# Substitutions in a minibinder against human TIAM1

The binder covered an exposed strand edge of the target, the helix beside it and several nearby loops. This surface belongs to the PDZ domain of human T-cell lymphoma invasion and metastasis 1 (TIAM1) variant, a fold that typically holds the C-terminal tail of a partner protein.

Target sequence: GSSGSSGEIEICPKVTQSIHIEKSDTAADTYGFSLSSVEEDGIRRLYVNSVKETGLASKKGLKAGDEILEINNRAADALNSSMLKDFLSQPSLGLLVRTYPELEEGVESGPSSG

Starting binder: MSELAREFIDEKFSEEGKEFAIEFLEELEKEGYDLSKAEIDDDGDLRIPRKKPGENGKTVYVSLLAWV

Predicted complex (target, then binder):
Amino acid sequence: GSSGSSGEIEICPKVTQSIHIEKSDTAADTYGFSLSSVEEDGIRRLYVNSVKETGLASKKGLKAGDEILEINNRAADALNSSMLKDFLSQPSLGLLVRTYPELEEGVESGPSSG
Amino acid sequence: MSELAREFIDEKFSEEGKEFAIEFLEELEKEGYDLSKAEIDDDGDLRIPRKKPGENGKTVYVSLLAWV
Repeated sequence: GSSGSSGEIEICPKVTQSIHIEKSDTAADTYGFSLSSVEEDGIRRLYVNSVKETGLASKKGLKAGDEILEINNRAADALNSSMLKDFLSQPSLGLLVRTYPELEEGVESGPSSG
Repeated sequence: MSELAREFIDEKFSEEGKEFAIEFLEELEKEGYDLSKAEIDDDGDLRIPRKKPGENGKTVYVSLLAWV
């Protein structure tokens, strides 16, 4: 017997993803992305503005429009420009981002044991 | 105006980062931000006001903070 369910609302929530990038792995001089901040009603949010298609960030899955939640284990709202510039100048970078998961449509996805 | 923004980019961005910054500013104009009112904020970064105010009636800003 199945338990009843009534009135479910489907939600497609964003997911949180950790990304770690090291420039020394590829001898690249840059991570290959840019950041912007939006400040509205006293709340500051950071977003990935653009990502170079062939850059390190793109290879690690960073996408334009992703929201940066943390950089190097520090909340984005707690970072100022000086801290950001310091972190981004280093040879390694840890990001926590909120992004939409990629969907593969039209491709048969076999059932897998959960 | 965009001249302030270009001078900021020329002085603060690496050659590789300049192209991304310019593209970002062009997209901001399309999204209703007013580059002619761009300014340098207290942190020394470029900030651009949005023409449409926020829910509380205050101006919404976007700042160009970081590049690589």

The structures and binding changes described here all came from computation, not from experiment.

In the starting model, the binder's third strand paired with the target strand running from F33 to E39, while its second helix lay over target N49, S50 and K52. Each mutant was built on and compared with the template, meaning the best design up to that point. All substitutions were in the binder.

## Y61I, V62K and V68P

Together, these were predicted to impair binding. Binder Y61 had paired its backbone with target E39, and V62 had rested against V38. The terminal V68 had hydrogen-bonded to the target's F33 backbone and touched F33 and L88. The mutant could not be placed reliably. Proline lacks a backbone NH to donate, a plausible liability here, but its effect was not isolated.

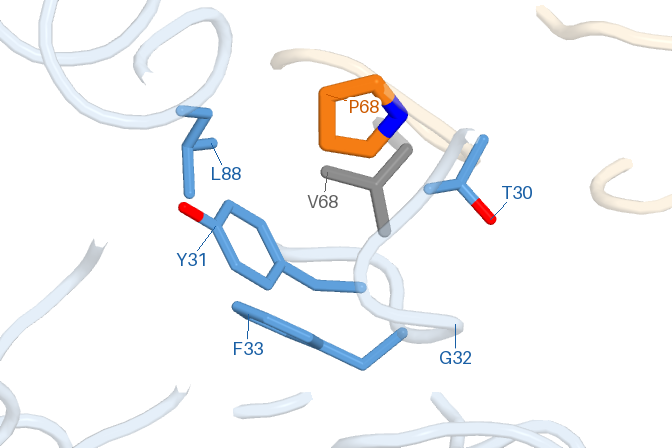
V68P near target F33 and L88, with the old side chain in gray, the new one in orange and target residues in blue. These views use one predicted model apiece and draw its polar contacts as dashes; the text follows the consensus of the predictions, so the two can differ.

## S63Y

Predicted binding was essentially unchanged. This third-strand position kept its backbone bond to target S37, and the tyrosine added packing against S37 and a hydrogen bond to E39. Binder V62 lost its contact with target V38, which may have offset those gains.

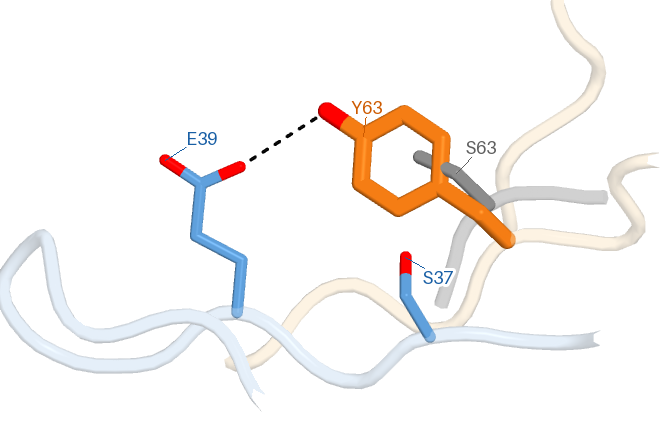
S63Y with target S37 and E39.

## E16W, V62I and L65T

This combination was predicted to impair binding. Binder E16, in the second helix, had formed a salt bridge with target K52, while V62 and L65 had lain against target V38 and S36. No dependable model of the complex emerged. Losing the charge pair or shrinking the leucine could have mattered, but the causes could not be separated.

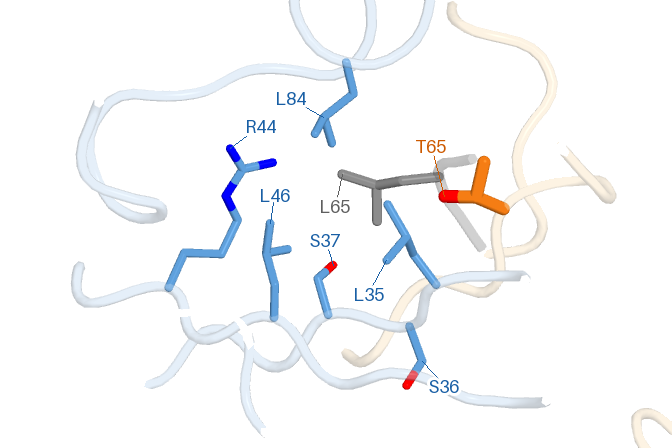
L65T among target L35, S36, S37 and L84.

## D43G, A66N and V68I

The prediction for this mutant was impaired binding. Glycine gave up the loop's contact with target S81, and N66 only grazed target S34 and L35. I68 made backbone bonds to target Y31, G32 and F33 and still reached L88, but no longer packed against F33. Binder L65 also left target S36. The added backbone bonds apparently did not make up for the lost packing.

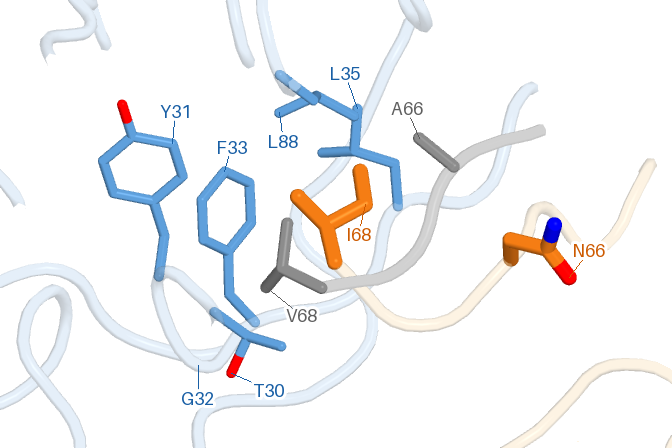
V68I and A66N near target Y31, G32, F33, L35 and L88.

## F20L

This single substitution was predicted to improve binding greatly, and it gave a new template. Leucine sat against target S50 from the second helix, just as phenylalanine had. The differences lay elsewhere: binder W67 gained contact with target T30, and L65 lost contact with S36. The smaller side chain may have let the binder settle differently, though the local contacts did not explain so large a gain.

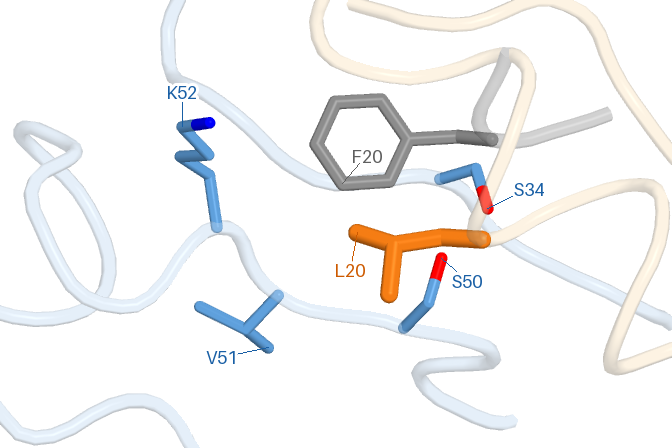
F20L near target S34, S50, V51 and K52.

## D45N, G54N and S63T

These left predicted binding about where it was, and were not kept. N45, in the second strand, lost the salt bridge to target K85. Loop residue N54 hydrogen-bonded to target E40 and D41, where glycine had only brushed E40, and T63 kept the backbone bond to S37. Binder D43, R47 and L64 gained contacts with target S81, E39 and N49, respectively, yet there was no net benefit.

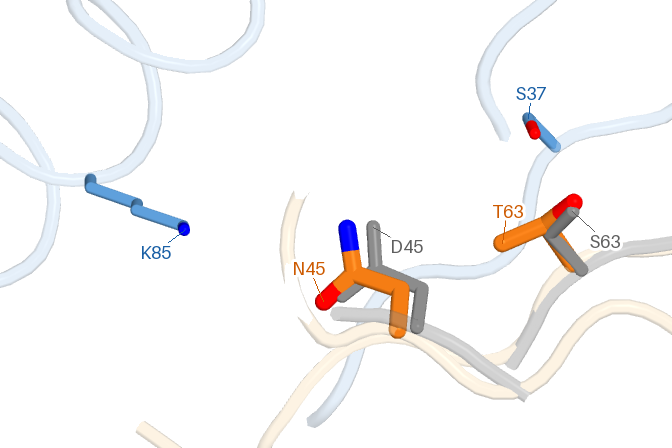
S63T and D45N with target S37 and K85.

## S63T

On its own, threonine made no real difference to predicted binding. The backbone bond to target S37 persisted, although binder N56 lost a hydrogen bond to target D41. Serine, tyrosine and threonine all fared alike, suggesting that this position contributed mainly through its main chain.

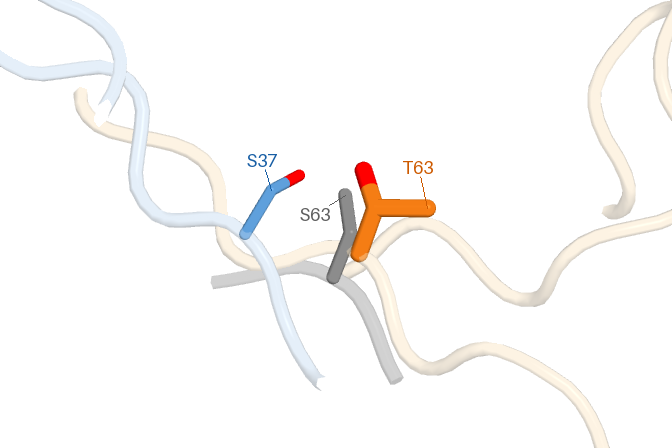
S63T beside target S37.

## L65F

Binding was predicted to hold steady. In the current template, L65 bonded to the backbone of target L35 and nestled against L35 and L84. Phenylalanine preserved this and also reached S36 and S37. Binder D45 gained a hydrogen bond to target S81, while N56 lost its bond to D41. The groove seemed to accept a larger hydrophobic group without rewarding it.

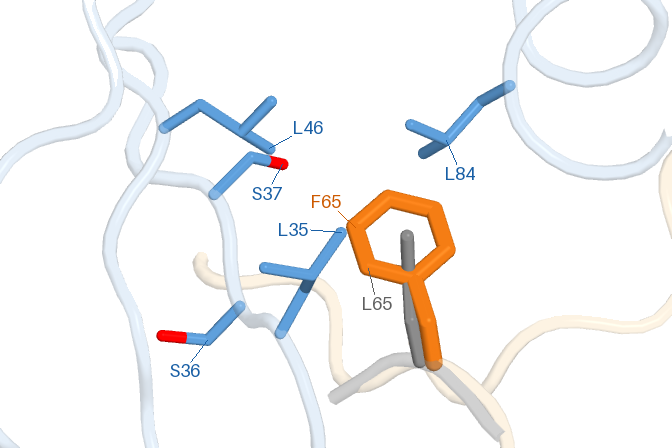
L65F among target L35, S36, S37, L46 and L84.

## S14P, G54N and V68A

This set was predicted to improve binding and became the template. Loop position 14 had no stable target contact as either serine or proline. N54 again hydrogen-bonded to target E40 and D41, and binder R47 gained a salt bridge to E39, while N56 stopped packing against D41. Despite being smaller, A68 retained valine's backbone bonds to target Y31 and F33 and its contacts with F33 and L88.

No single substitution could be credited. Proline might have stiffened its loop, and asparagine or alanine might have fitted the target better.

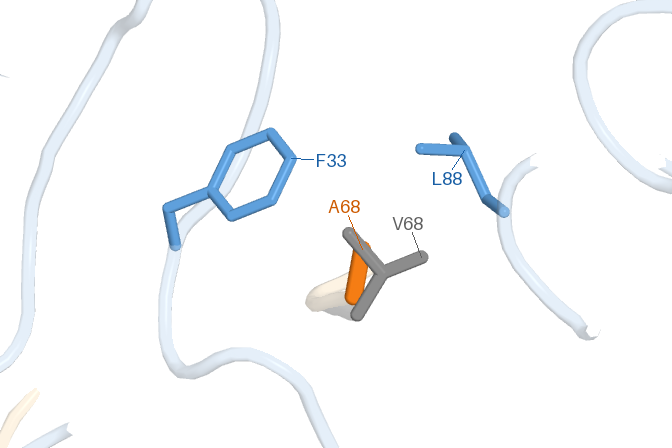
V68A with target F33 and L88.

## G44L

The effect on predicted binding was negligible. Glycine, in the second strand, had only skimmed target K85, and leucine found no lasting contact. The added hydrophobic bulk apparently had nothing to bury itself against.

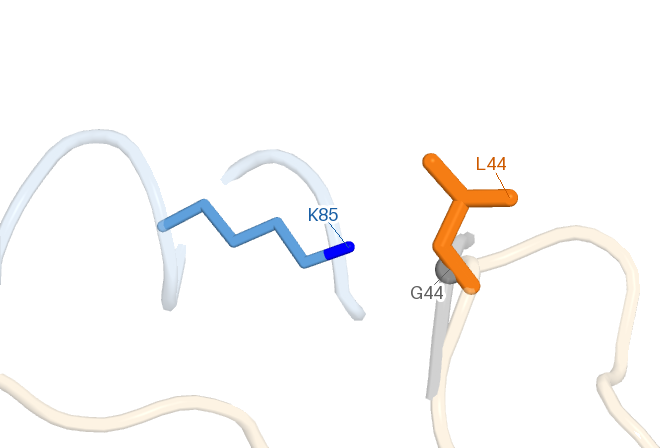
G44L near target K85.

## A68L

Leucine at the terminus was predicted to impair binding severely. It touched target L35 in addition to F33 and L88, but the backbone bond to Y31 disappeared, as did the bond from binder D43 to target K85. The longer side chain probably reached farther into the pocket at the cost of the terminal backbone's position.

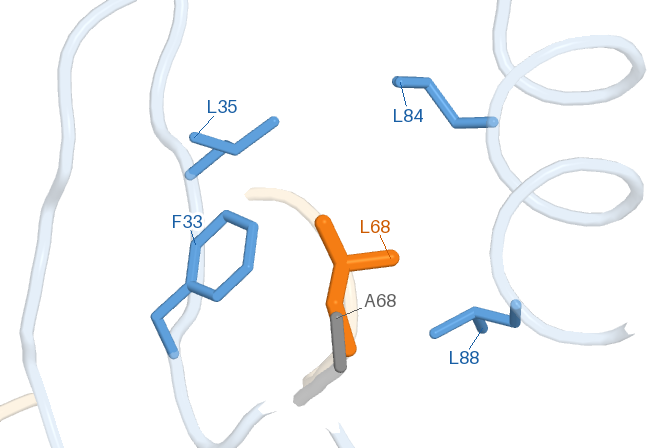
A68L among target F33, L35, L84 and L88.

## V60I, W67L and A68V

A large impairment of binding was predicted for this trio. Loop residue I60 touched target E40 as valine had, but the end of the strand shifted. W67 had hydrogen-bonded to target T30 and spread across T30, G32, F33, S34 and K52, whereas L67 lay against K85. V68 touched target F33 and S34 without the terminal backbone bonds, and the salt bridge from binder R47 to target E39 was lost.

Valine at 68 had made those backbone bonds in earlier templates, so losing the broad indole ring was the likeliest cause, though it was never tested alone.

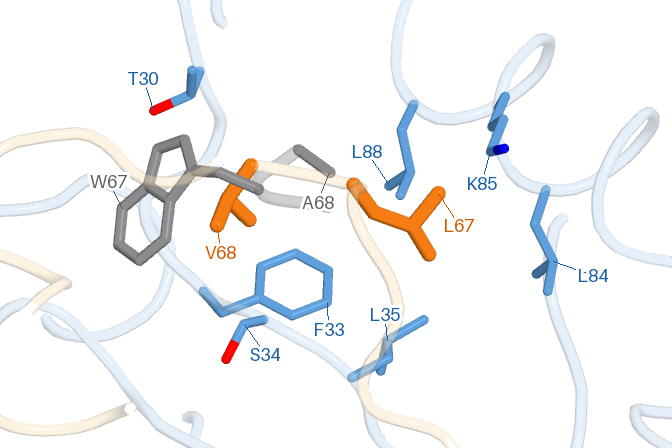
W67L and A68V near target T30, F33, S34, K85 and L88, with the old binder overlaid on the new pose.

## F24L

Shrinking this second-helix residue was predicted to impair binding. Phenylalanine had spanned target S36 and N49, while leucine reached only N49, and binder L20 lost contact with target S50. The ring seemed to help seat the helix. The same exchange had been favorable one turn away at position 20, so its value depended on the location.

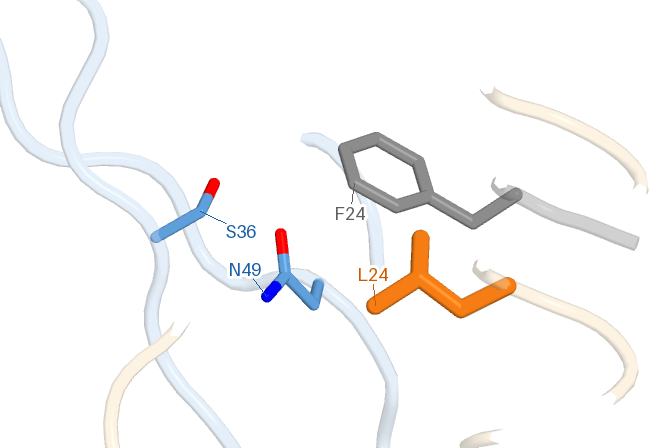
F24L with target S36 and N49.

## V62I

Predicted binding hardly moved. In this template, V62 made only glancing contact with target S37 and V38, and isoleucine packed against S36 and V38. Either branched hydrophobic residue appeared adequate for this strand position.

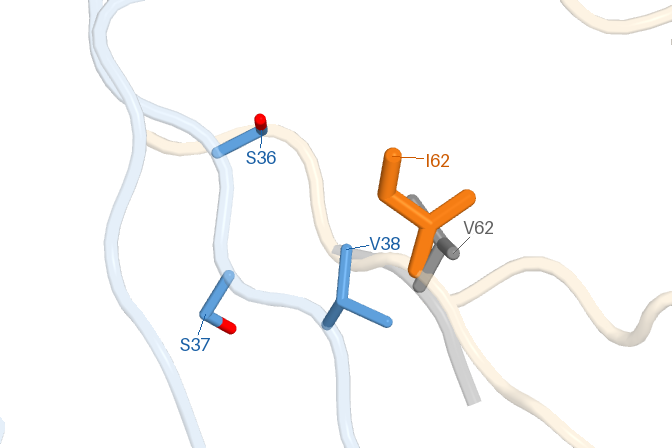
V62I beside target S36, S37 and V38.

## A68E

Glutamate was predicted to impair binding. It made backbone bonds to target Y31, G32 and F33 and stayed in contact with L88, but lost the packing against F33. A long, charged side chain probably suited this hydrophobic pocket poorly, even with the backbone well attached.

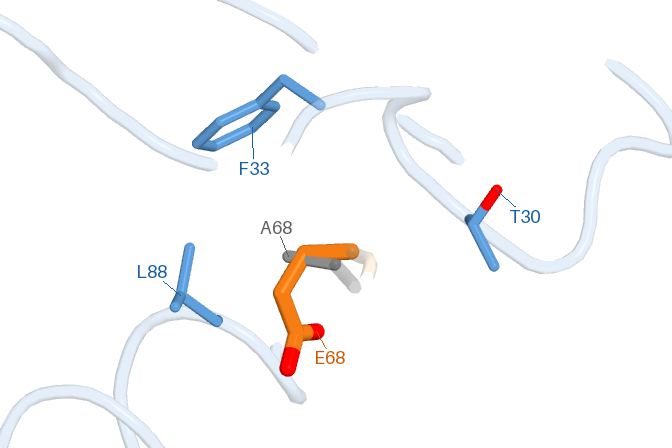
A68E near target T30, F33 and L88.

## D45N

Alone on this template, D45N was predicted to improve binding, and it was kept. The salt bridge to target K85 vanished, and asparagine made no steady contact in its place. Binder D43 also lost its bond to K85, and F13 left target S34. However, binder A66 gained backbone hydrogen bonds with target S34 and L35.

Releasing the salt bridge may have allowed closer strand pairing. The substitution had brought no net gain alongside G54N and S63T on an earlier template, so its benefit may depend on context.

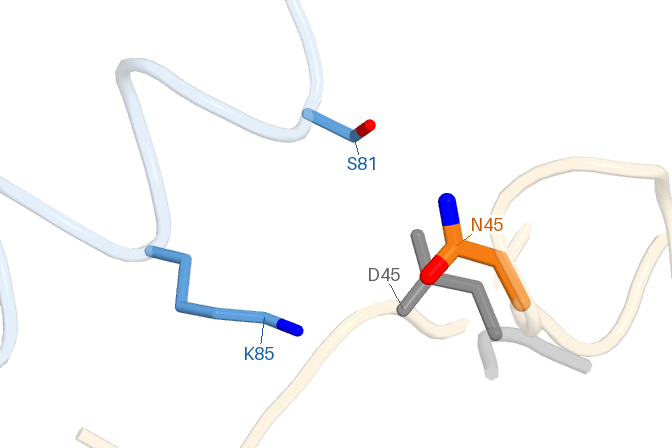
D45N with target S81 and K85.

## What this target wants from a binder

The last template was the best design overall, carrying S14P, F20L, D45N, G54N and V68A. Its interface was modelled with confidence, and it was predicted to bind far better than the starting design.

Final binder: MSELAREFIDEKFPEEGKELAIEFLEELEKEGYDLSKAEIDDDGNLRIPRKKPNENGKTVYVSLLAWA

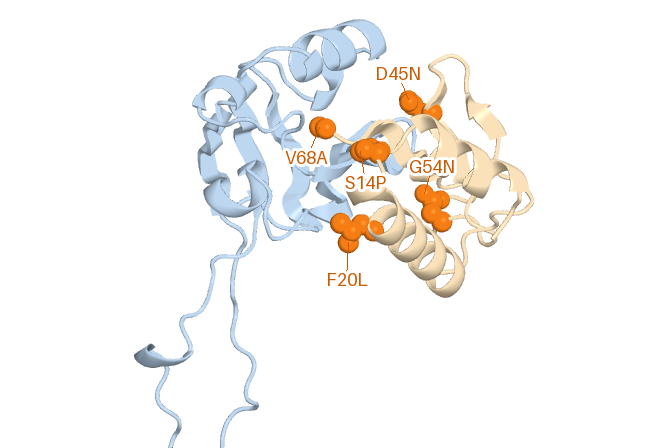
The final complex, with the target in pale blue, the binder in pale orange and side chains that differ from the start as orange spheres.

The predictions favored a strand paired along the target's exposed edge through the backbones of binder Y61, S63, L65, A66 and A68. The terminal residue did best when small and nonpolar, with alanine fitting against target F33 and L88. Beside it, the favored designs kept W67 spread over the target's T30 loop and K52. Position 65 accepted leucine or phenylalanine, position 62 valine or isoleucine, and position 63 was permissive.

On the helix, the predictions favored leucine at 20 against target S50 and phenylalanine at 24 across S36 and N49. At the rim, the best design paired binder E16 with target K52, R47 with E39, and N54 with E40 and D41, although none of these was tested in isolation. It also preferred neutral asparagine at 45 to a salt bridge with target K85.

The predictions argued against a long or charged terminal side chain, a smaller residue at 24 and, less certainly, replacing W67. Extra side-chain contacts often brought no benefit, particularly when the terminal backbone lost part of its hold.